The target is the YueH-like protein from Anoxybacillus: MSKMKIRKTCIHQDSTQQNVYIYENKKEQYIVVAIPYLEWSMHVTYDDFTHIESRLQQSLANVLDEQYVRPLAMKLAQWMREM

The starting antibody Fv, with each chain numbered sequentially: VH: EVQLVESGGGLVKPGGSLRLSCAASGFTFSDYFMHWVRQTPEKRLEWVATIFSKSGVSYFPDSVKGRFTISRDNAKNSLYLQMNSLRAEDTAVYYCAREPADTNTLFSGGLDVWGQGTTVTVSS VL: DIVMTQTPLSLSVTPGQPASISCKSSQRLRELDVLSMLNWYLQKPGQSPQLLIYYASIRFSGVPDRFSGSGSGTDFTLKISRVEAEDVGVYYCMQYWWYPDTFGGGTKVEIK

Backbone model:
């Protein structure tokens, strides 16, 4: 079974809200998170769930300044675990 | 036994440089974000630098940005802090500390192991 | 930078009595749906700091259950239900939600 959720968040302080797309494929046991505004996405498997915060931080650091990385990573991790 | 051991502290004149080292043992070093935290003579704790476990991305507060550089060598289980253009206000005990990142435990953001510290004194 | 204000600066406690330490941040330490990224550390005399509490309320492994953390947003509290001699030291809160990471000024706990 697969499902898609769309979440909204500000990426930068005082910016407009941006779409975050979260796709889960339970059959193949993975999640993809994508933020078109940043031209960024990441694929994770269920094996990676216990430490996805660190993976998100390290990946988002390529597209965001340091002050925005950890807040967004923690929010994405929570939403991915809620799938 | 999990250990972090700092070295390289000493007395240096303003404008000088020092390089601190932190030797890690008893755990998989490459699974951890690493940090330097300093404690001033007034006993205030100040975050000084962070380096990610794999990517090597690093962050610094404005007080040391441009003067300090953090690096790691995962093959040698070692963390480094290069301190340039030192000032009297950099006088402190410098701790290295680990933060679980790619471990099998849930991410906590906690600095769960600290070294014993190495003392840096900057004075004329 | 986020200022973390701890009160009191020091306290003397009769052994077996409770103690309570406040930590207030100048901004909220979370957004909706995210845990408060607020840690508590203890530095015993002559030692380096040790982690007690993370996410404001979760005890780190091996920390006795007489320690409890609470609070959210800007107001956080560390409580020791029955202070023991080994609890002497300086307690620090630390926020790591907003860049740069910042510590409170510390609260010294003594036995009287």
């Amino acid at each position: 079974m697969s499902k898609m959720k769309i979440r909204k968040t500000c990426i930068h302080q005082d910016s407009t809200q941006q779409n975050v797309y979260i796709y889960e494929n339970k059959k193949e046991q993975y999640i993809v998170v994508a933020i078109p505004y940043l031209e960024w996405s990441m694929h994770v498997t269920y094996d990676d769930f216990t430490h996805i915060e660190s993976r998100l931080q390290q990946s988002l650091a390529n597209v965001l300044d340091e002050q925005y990385v950890r807040p967004l990573a923690m929010k994405l991790a929570q939403w991915m675990r809620e799938m | 036994e999990v250990q972090l051991v700092e070295s390289g502290g000493g007395l240096v004149k303003p404008g000088g440089s020092l390089r601190l080292s932190c030797a890690a043992s008893g755990f998989t070093f490459s699974d951890y974000f690493m940090h330097w935290v300093r404690q001033t003579p007034e006993k205030r704790l100040e975050w000084v630098a962070t380096i990610f476990s794999k990517s090597g991305v690093s962050y610094f507060p404005d007080s040391v940005k441009g003067r300090f550089t953090i690096s790691r060598d995962n093959a040698k289980n070692s963390l480094y802090l290069q301190m340039n253009s030192l000032r009297a206000e950099d006088t402190a005990v410098y701790y290295c500390a680990r933060e679980p990142a790619d471990t099998n435990t849930l991410f906590s953001g906690g600095l769960d192991v600290w070294g014993q510290g190495t003392t840096v004194t900057v004075s004329s | 930078d986020i200022v973390m204000t701890q009160t009191p600066l020091s306290l003397s406690v009769t052994p077996g009595q409770p103690a309570s330490i406040s930590c207030k941040s100048s901004q909220r330490l979370r957004e909706l749906d995210v845990l408060s990224m607020l840690n508590w550390y203890l530095q015993k005399p002559g030692q380096s700091p040790q982690l007690l509490i993370y996410y404001a309320s979760i005890r780190f492994s091996g920390v006795p259950d007489r320690f409890s953390g609470s609070g959210s947003g800007t107001d956080f509290t560390l409580k020791i239900s029955r202070v023991e001699a080994e609890d002497v030291g300086v307690y620090y809160c630390m926020q790591y939600w907003w860049y740069p990471d910042t510590f409170g000024g510390g609260t010294k706990v003594e036995i009287k």

All structures here are computed rather than measured, so read every effect on binding as a prediction.

## Variant 1: heavy Phe52

Here's what leucine in place of heavy Phe52 does to this binder: it sharply lowers predicted affinity. In the parent, meaning the best design so far, this CDR-H2 ring rests against target Gln57 and Gln58. The variant cannot be placed reliably on the target, so its contacts offer no explanation. The starting design remains the parent.

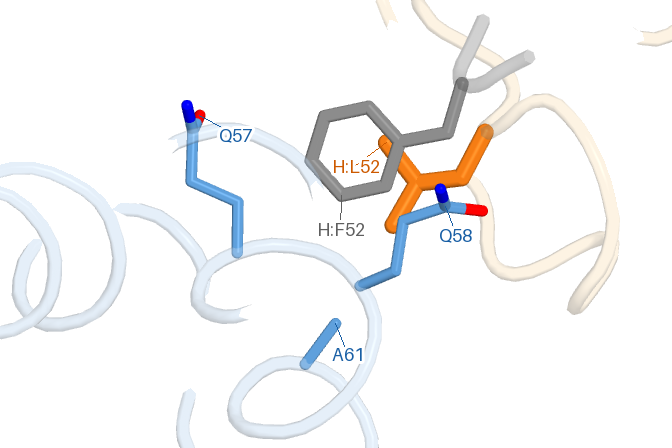
Leucine in place of heavy Phe52 is shown near target Gln57, Gln58 and Ala61, with the old side chain gray, the new one orange and target residues blue. Throughout, dashed lines are the polar contacts of just the one model drawn; the discussion ignores those that don't recur across predictions.

## Variant 2: heavy Thr103, light Met37

In terms of predicted binding, asparagine in place of heavy Thr103 with aspartate in place of light Met37 is a large step backward. In the parent, Thr103 only grazes target Thr50 and His51, while Met37 lies against target Arg70 and Met74. Burying a charge there may be costly, but no dependable pose emerges and neither swap is tested alone. Both are dropped.

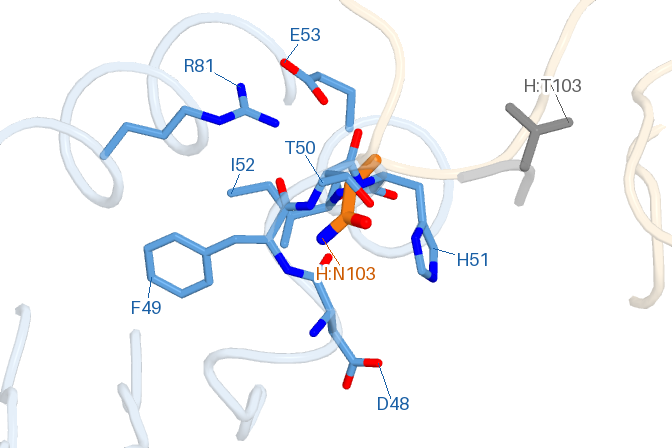
Asparagine in place of heavy Thr103 is overlaid on the parent's pose near target Thr50 and His51.

## Variant 3: heavy Gly109, light Trp98

What alanine in place of heavy Gly109 and glutamine in place of light Trp98 do to modelled binding is essentially nothing. Neither original residue touches the target consistently, nor does the alanine. The glutamine reaches target Pro71 and some heavy-chain packing appears, but hydrogen bonds to target Ser54 and a salt bridge to target Glu66 vanish. These changes may cancel, and the parent stays.

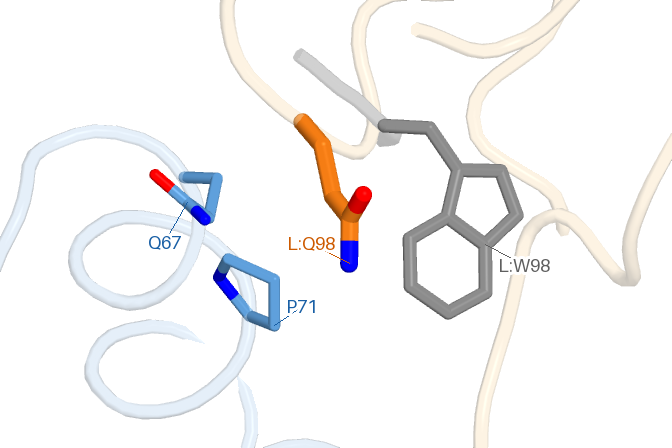
Glutamine in place of light Trp98 is shown with target Gln67 and Pro71.

## Variant 4: heavy Tyr59

The binder is altered by aspartate in place of heavy Tyr59, and its predicted grip is greatly loosened. The tyrosine, in CDR-H2, leans on target Glu66. The variant has no trustworthy pose, plausibly because the ring's packing is gone and an acid would face another acid. Tyr59 is retained.

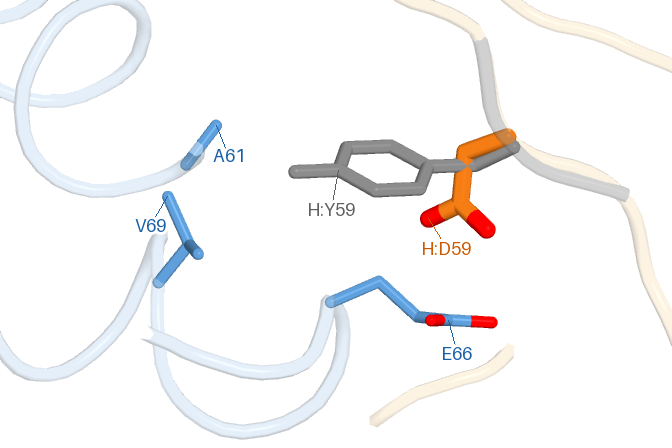
Aspartate in place of heavy Tyr59 is overlaid on the parent's pose near target Ala61, Glu66 and Val69.

## Variant 5: heavy Asn104 and Phe107

With aspartate in place of heavy Asn104 and leucine in place of heavy Phe107, computed binding suffers badly. In the parent's CDR-H3, Asn104 merely brushes target Thr50, whereas Phe107 forms a backbone hydrogen bond with it and presses against target Glu53 and Met74. Losing the ring seems the likelier cause, but paired swaps and an uncertain pose leave this open. Neither is kept.

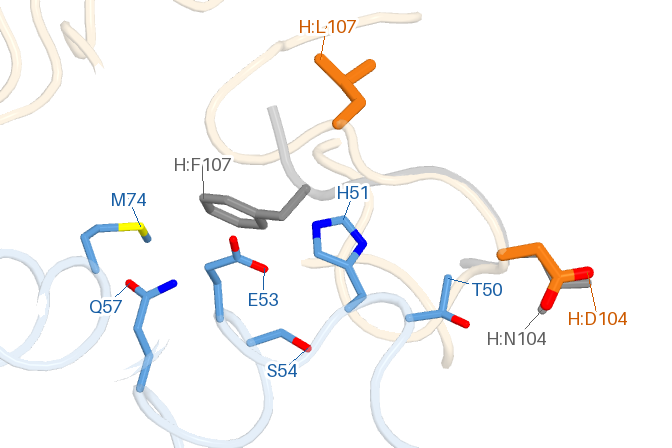
Leucine in place of heavy Phe107 and aspartate in place of heavy Asn104 appear with target Thr50, Glu53 and Met74.

## Variant 6: light Tyr96 and Trp98

For serine in place of light Tyr96 and glutamine in place of light Trp98, the predicted result is a gain in binding over the parent. Ser96 gives up the tyrosine's packing against target Arg70 but keeps the backbone hydrogen bond, which needs no ring. Gln98 meets target Gln67 and Pro71, where tryptophan made no lasting contact.

Nearby in CDR-L3, light Tyr99 leaves target Gln67 to pack against Arg70 and hydrogen-bond with it. Heavy Ser55 gains a hydrogen bond to target Gln58, while heavy Ala101 loses its bond to target Ser54. Smaller side chains may let CDR-L3 settle more snugly against the helix, though neither swap can take sole credit. This variant becomes the parent.

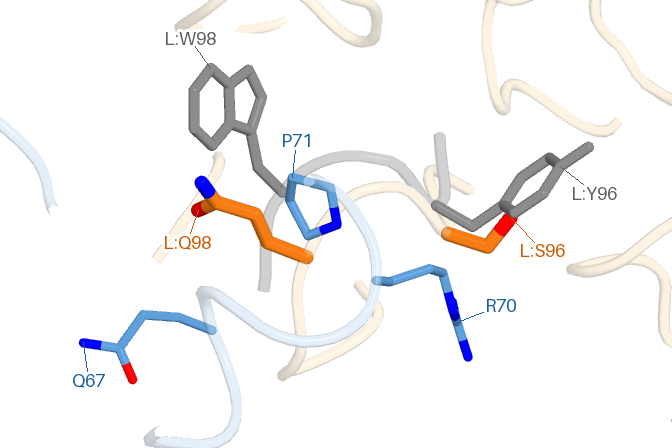
Serine in place of light Tyr96 and glutamine in place of light Trp98 appear with target Gln67, Arg70 and Pro71.

## Variant 7: heavy Phe33 and Asp102

Here's what serine in place of heavy Phe33 and glutamate in place of heavy Asp102 do: they lower expected affinity steeply. Phe33 covers target Ser54 and Gln58, while Asp102 touches target His51 and hydrogen-bonds to Ser54. Removing the ring or lengthening the acid could spoil this fit, but there is no reliable pose to check. The parent stands.

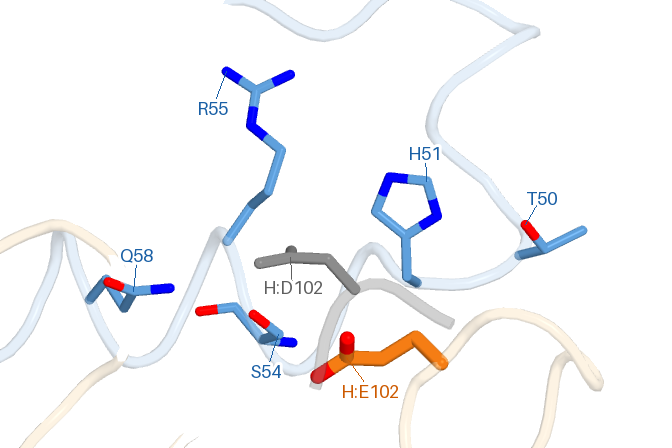
Glutamate in place of heavy Asp102 is overlaid on the parent's pose near target His51, Ser54 and Arg55.

## Variant 8: heavy Phe33, light Trp97

In terms of modelled binding, histidine in place of heavy Phe33 with tyrosine in place of light Trp97 is a major setback. Phe33 sits against target Ser54 and Gln58, and Trp97 against target Pro71 and Met74. Both replacements are aromatic, yet the variant finds no convincing pose, suggesting that ring size or hydrophobicity matters at one or both sites. Both swaps are discarded.

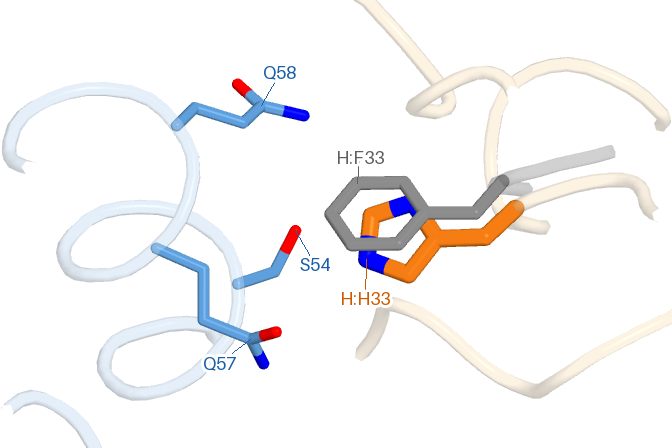
Histidine in place of heavy Phe33 is shown with target Ser54, Gln57 and Gln58.

## Variant 9: heavy Phe52, light Leu32

What leucine in place of heavy Phe52 and threonine in place of light Leu32 do to predicted binding is next to nothing. Leu52 holds target Gln58 but loses Gln57, and Thr32 gives up Leu32's contacts with target Lys75 and Trp79. The same heavy-chain swap fares very poorly in variant 1, so its effect apparently depends on context, perhaps the altered CDR-L3 or the accompanying threonine. The parent is unchanged.

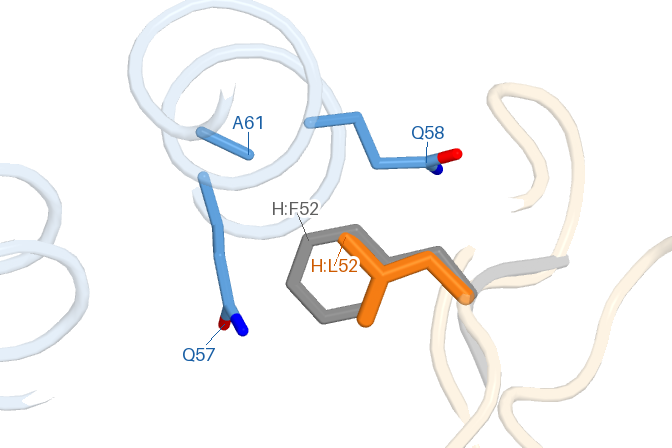
Leucine in place of heavy Phe52 is shown with target Gln57, Gln58 and Ala61.

## Variant 10: heavy Ser108

The binder is altered by tryptophan in place of heavy Ser108, and its computed grip stays about as it was. The serine has no persistent contact, whereas the tryptophan lies against target His51 and Glu53. Added contact evidently need not bring a benefit, and Ser108 stays.

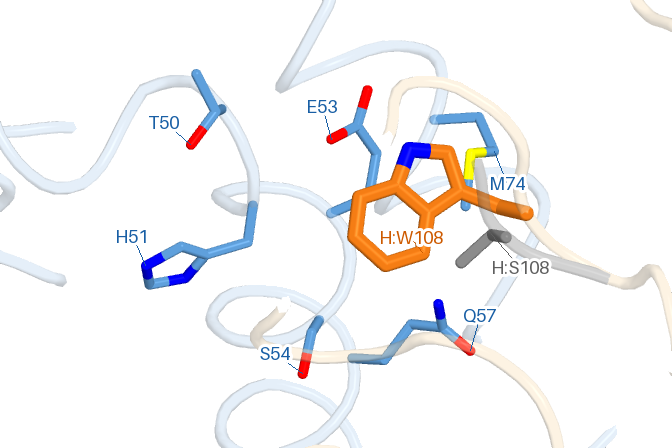
Tryptophan in place of heavy Ser108 is shown near target His51 and Glu53.

## Variant 11: light Glu31

With aspartate in place of light Glu31, predicted binding improves. Either acid at this CDR-L1 position rests against target Lys75 and forms a salt bridge with it, so the contacts do not explain the gain. One possibility is that the shorter side chain sacrifices less freedom of motion when it pairs with the lysine. The swap is carried into the new parent.

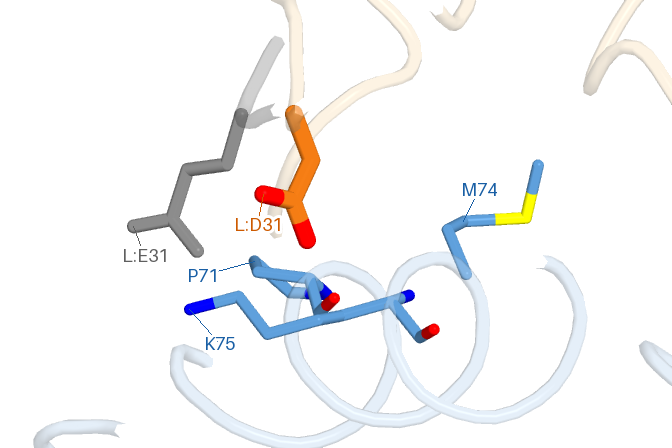
Aspartate in place of light Glu31 is shown with target Pro71, Met74 and Lys75.

## Variant 12: heavy Phe52

For histidine in place of heavy Phe52, the modelled result is a large loss of binding. Histidine touches target Gln58 but not Gln57. So does leucine in variant 9, which makes that change an insufficient explanation.

Here, however, heavy Ser55 and Asp102 also lose hydrogen bonds to target Gln58 and Ser54, respectively, and light Met37 leaves target Arg70. This wider disturbance may outweigh new packing by heavy Phe33 and light Tyr55. Phe52 remains.

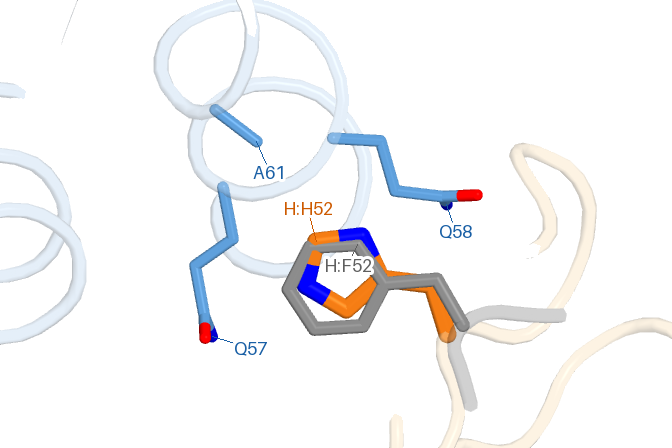
Histidine in place of heavy Phe52 is shown with target Gln57, Gln58 and Ala61.

## Variant 13: heavy Asp31

Here's what asparagine in place of heavy Asp31 does: it leaves predicted affinity about the same. Neither residue engages the target steadily from this CDR-H1 position, which probably explains why the charge matters little. The swap is not adopted.

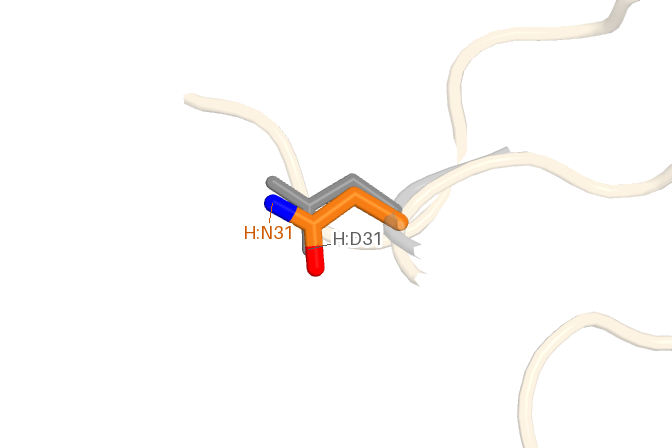
Asparagine in place of heavy Asp31 is shown, with no target residue near enough to draw.

## Variant 14: heavy Tyr59 and Asn104

In terms of expected binding, arginine in place of heavy Tyr59 with serine in place of heavy Asn104 is a long step backward. Tyr59 rests on target Glu66, while Asn104 only skims target Thr50. Arginine might seem a natural partner for glutamate, but no credible pose results. Together with variant 4, this suggests that the ring serves better than either charge, although the serine may contribute. The parent is retained.

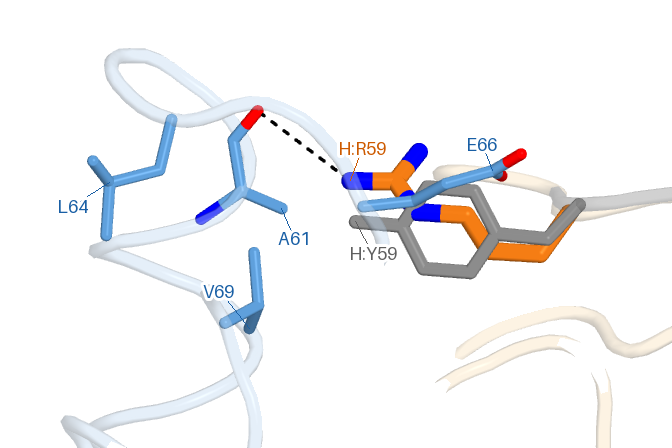
Arginine in place of heavy Tyr59 is shown with target Ala61, Leu64, Glu66 and Val69.

## Variant 15: heavy Ser53

What aspartate in place of heavy Ser53 does to computed binding is reduce it severely. Like serine, it hydrogen-bonds to target Gln58, and it adds a salt bridge to target Arg55. Heavy Thr103 also gains a backbone bond to target Thr50. But heavy Lys54 and Ser55 lose hydrogen bonds to Gln58, and heavy Phe33 shifts from there to target Gln57. The network around Gln58 appears to be worth more than the new contacts, and Ser53 stays.

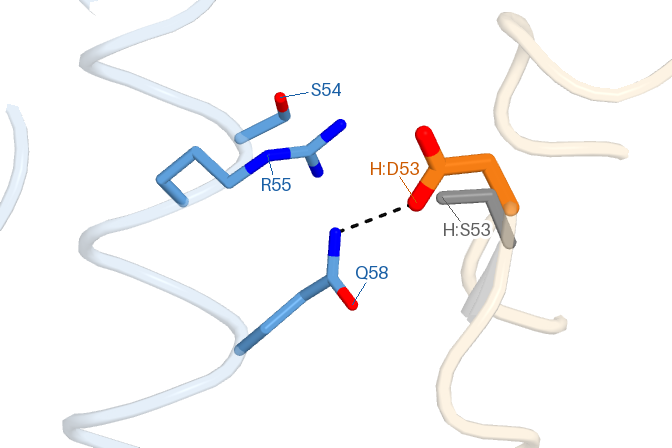
Aspartate in place of heavy Ser53 is shown with target Ser54, Arg55 and Gln58.

## What the predictions favor

The best design overall is variant 11: VH: EVQLVESGGGLVKPGGSLRLSCAASGFTFSDYFMHWVRQTPEKRLEWVATIFSKSGVSYFPDSVKGRFTISRDNAKNSLYLQMNSLRAEDTAVYYCAREPADTNTLFSGGLDVWGQGTTVTVSS VL: DIVMTQTPLSLSVTPGQPASISCKSSQRLRDLDVLSMLNWYLQKPGQSPQLLIYYASIRFSGVPDRFSGSGSGTDFTLKISRVEAEDVGVYYCMQSWQYPDTFGGGTKVEIK

It carries aspartate in place of light Glu31, serine in place of light Tyr96 and glutamine in place of light Trp98. Its interface is modelled with confidence, and it is predicted to bind far better than the start.

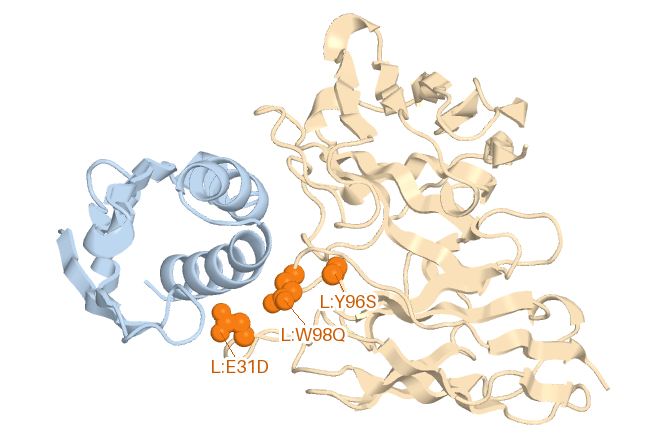
The whole final complex is shown with the target pale blue, the binder pale orange and side chains that differ from the start as orange spheres.

On the heavy chain, the predictions favor preserving the hold around target Gln58: phenylalanines at 33 and 52, and hydrogen bonds from Ser53, Ser55 and the Lys54 backbone. They also favor Tyr59 against target Glu66. Phe107 against target Glu53 and Met74, and Asp102 at target Ser54, look worth keeping, though their evidence, like that for Phe33, comes from paired swaps.

On the light chain, they favor a short acid at 31 for target Lys75, and the smaller polar pair Ser96 and Gln98 along target Gln67, Arg70 and Pro71. In the final model, light Tyr99 hydrogen-bonds to Arg70 and light Asp101 forms a salt bridge with it, while hydrophobic light Met37 and Trp97 cover target Met74.

The predictions argue against trading these packing side chains for charged or more polar ones, and against accepting a new salt bridge at the expense of the hydrogen bonds to target Gln58.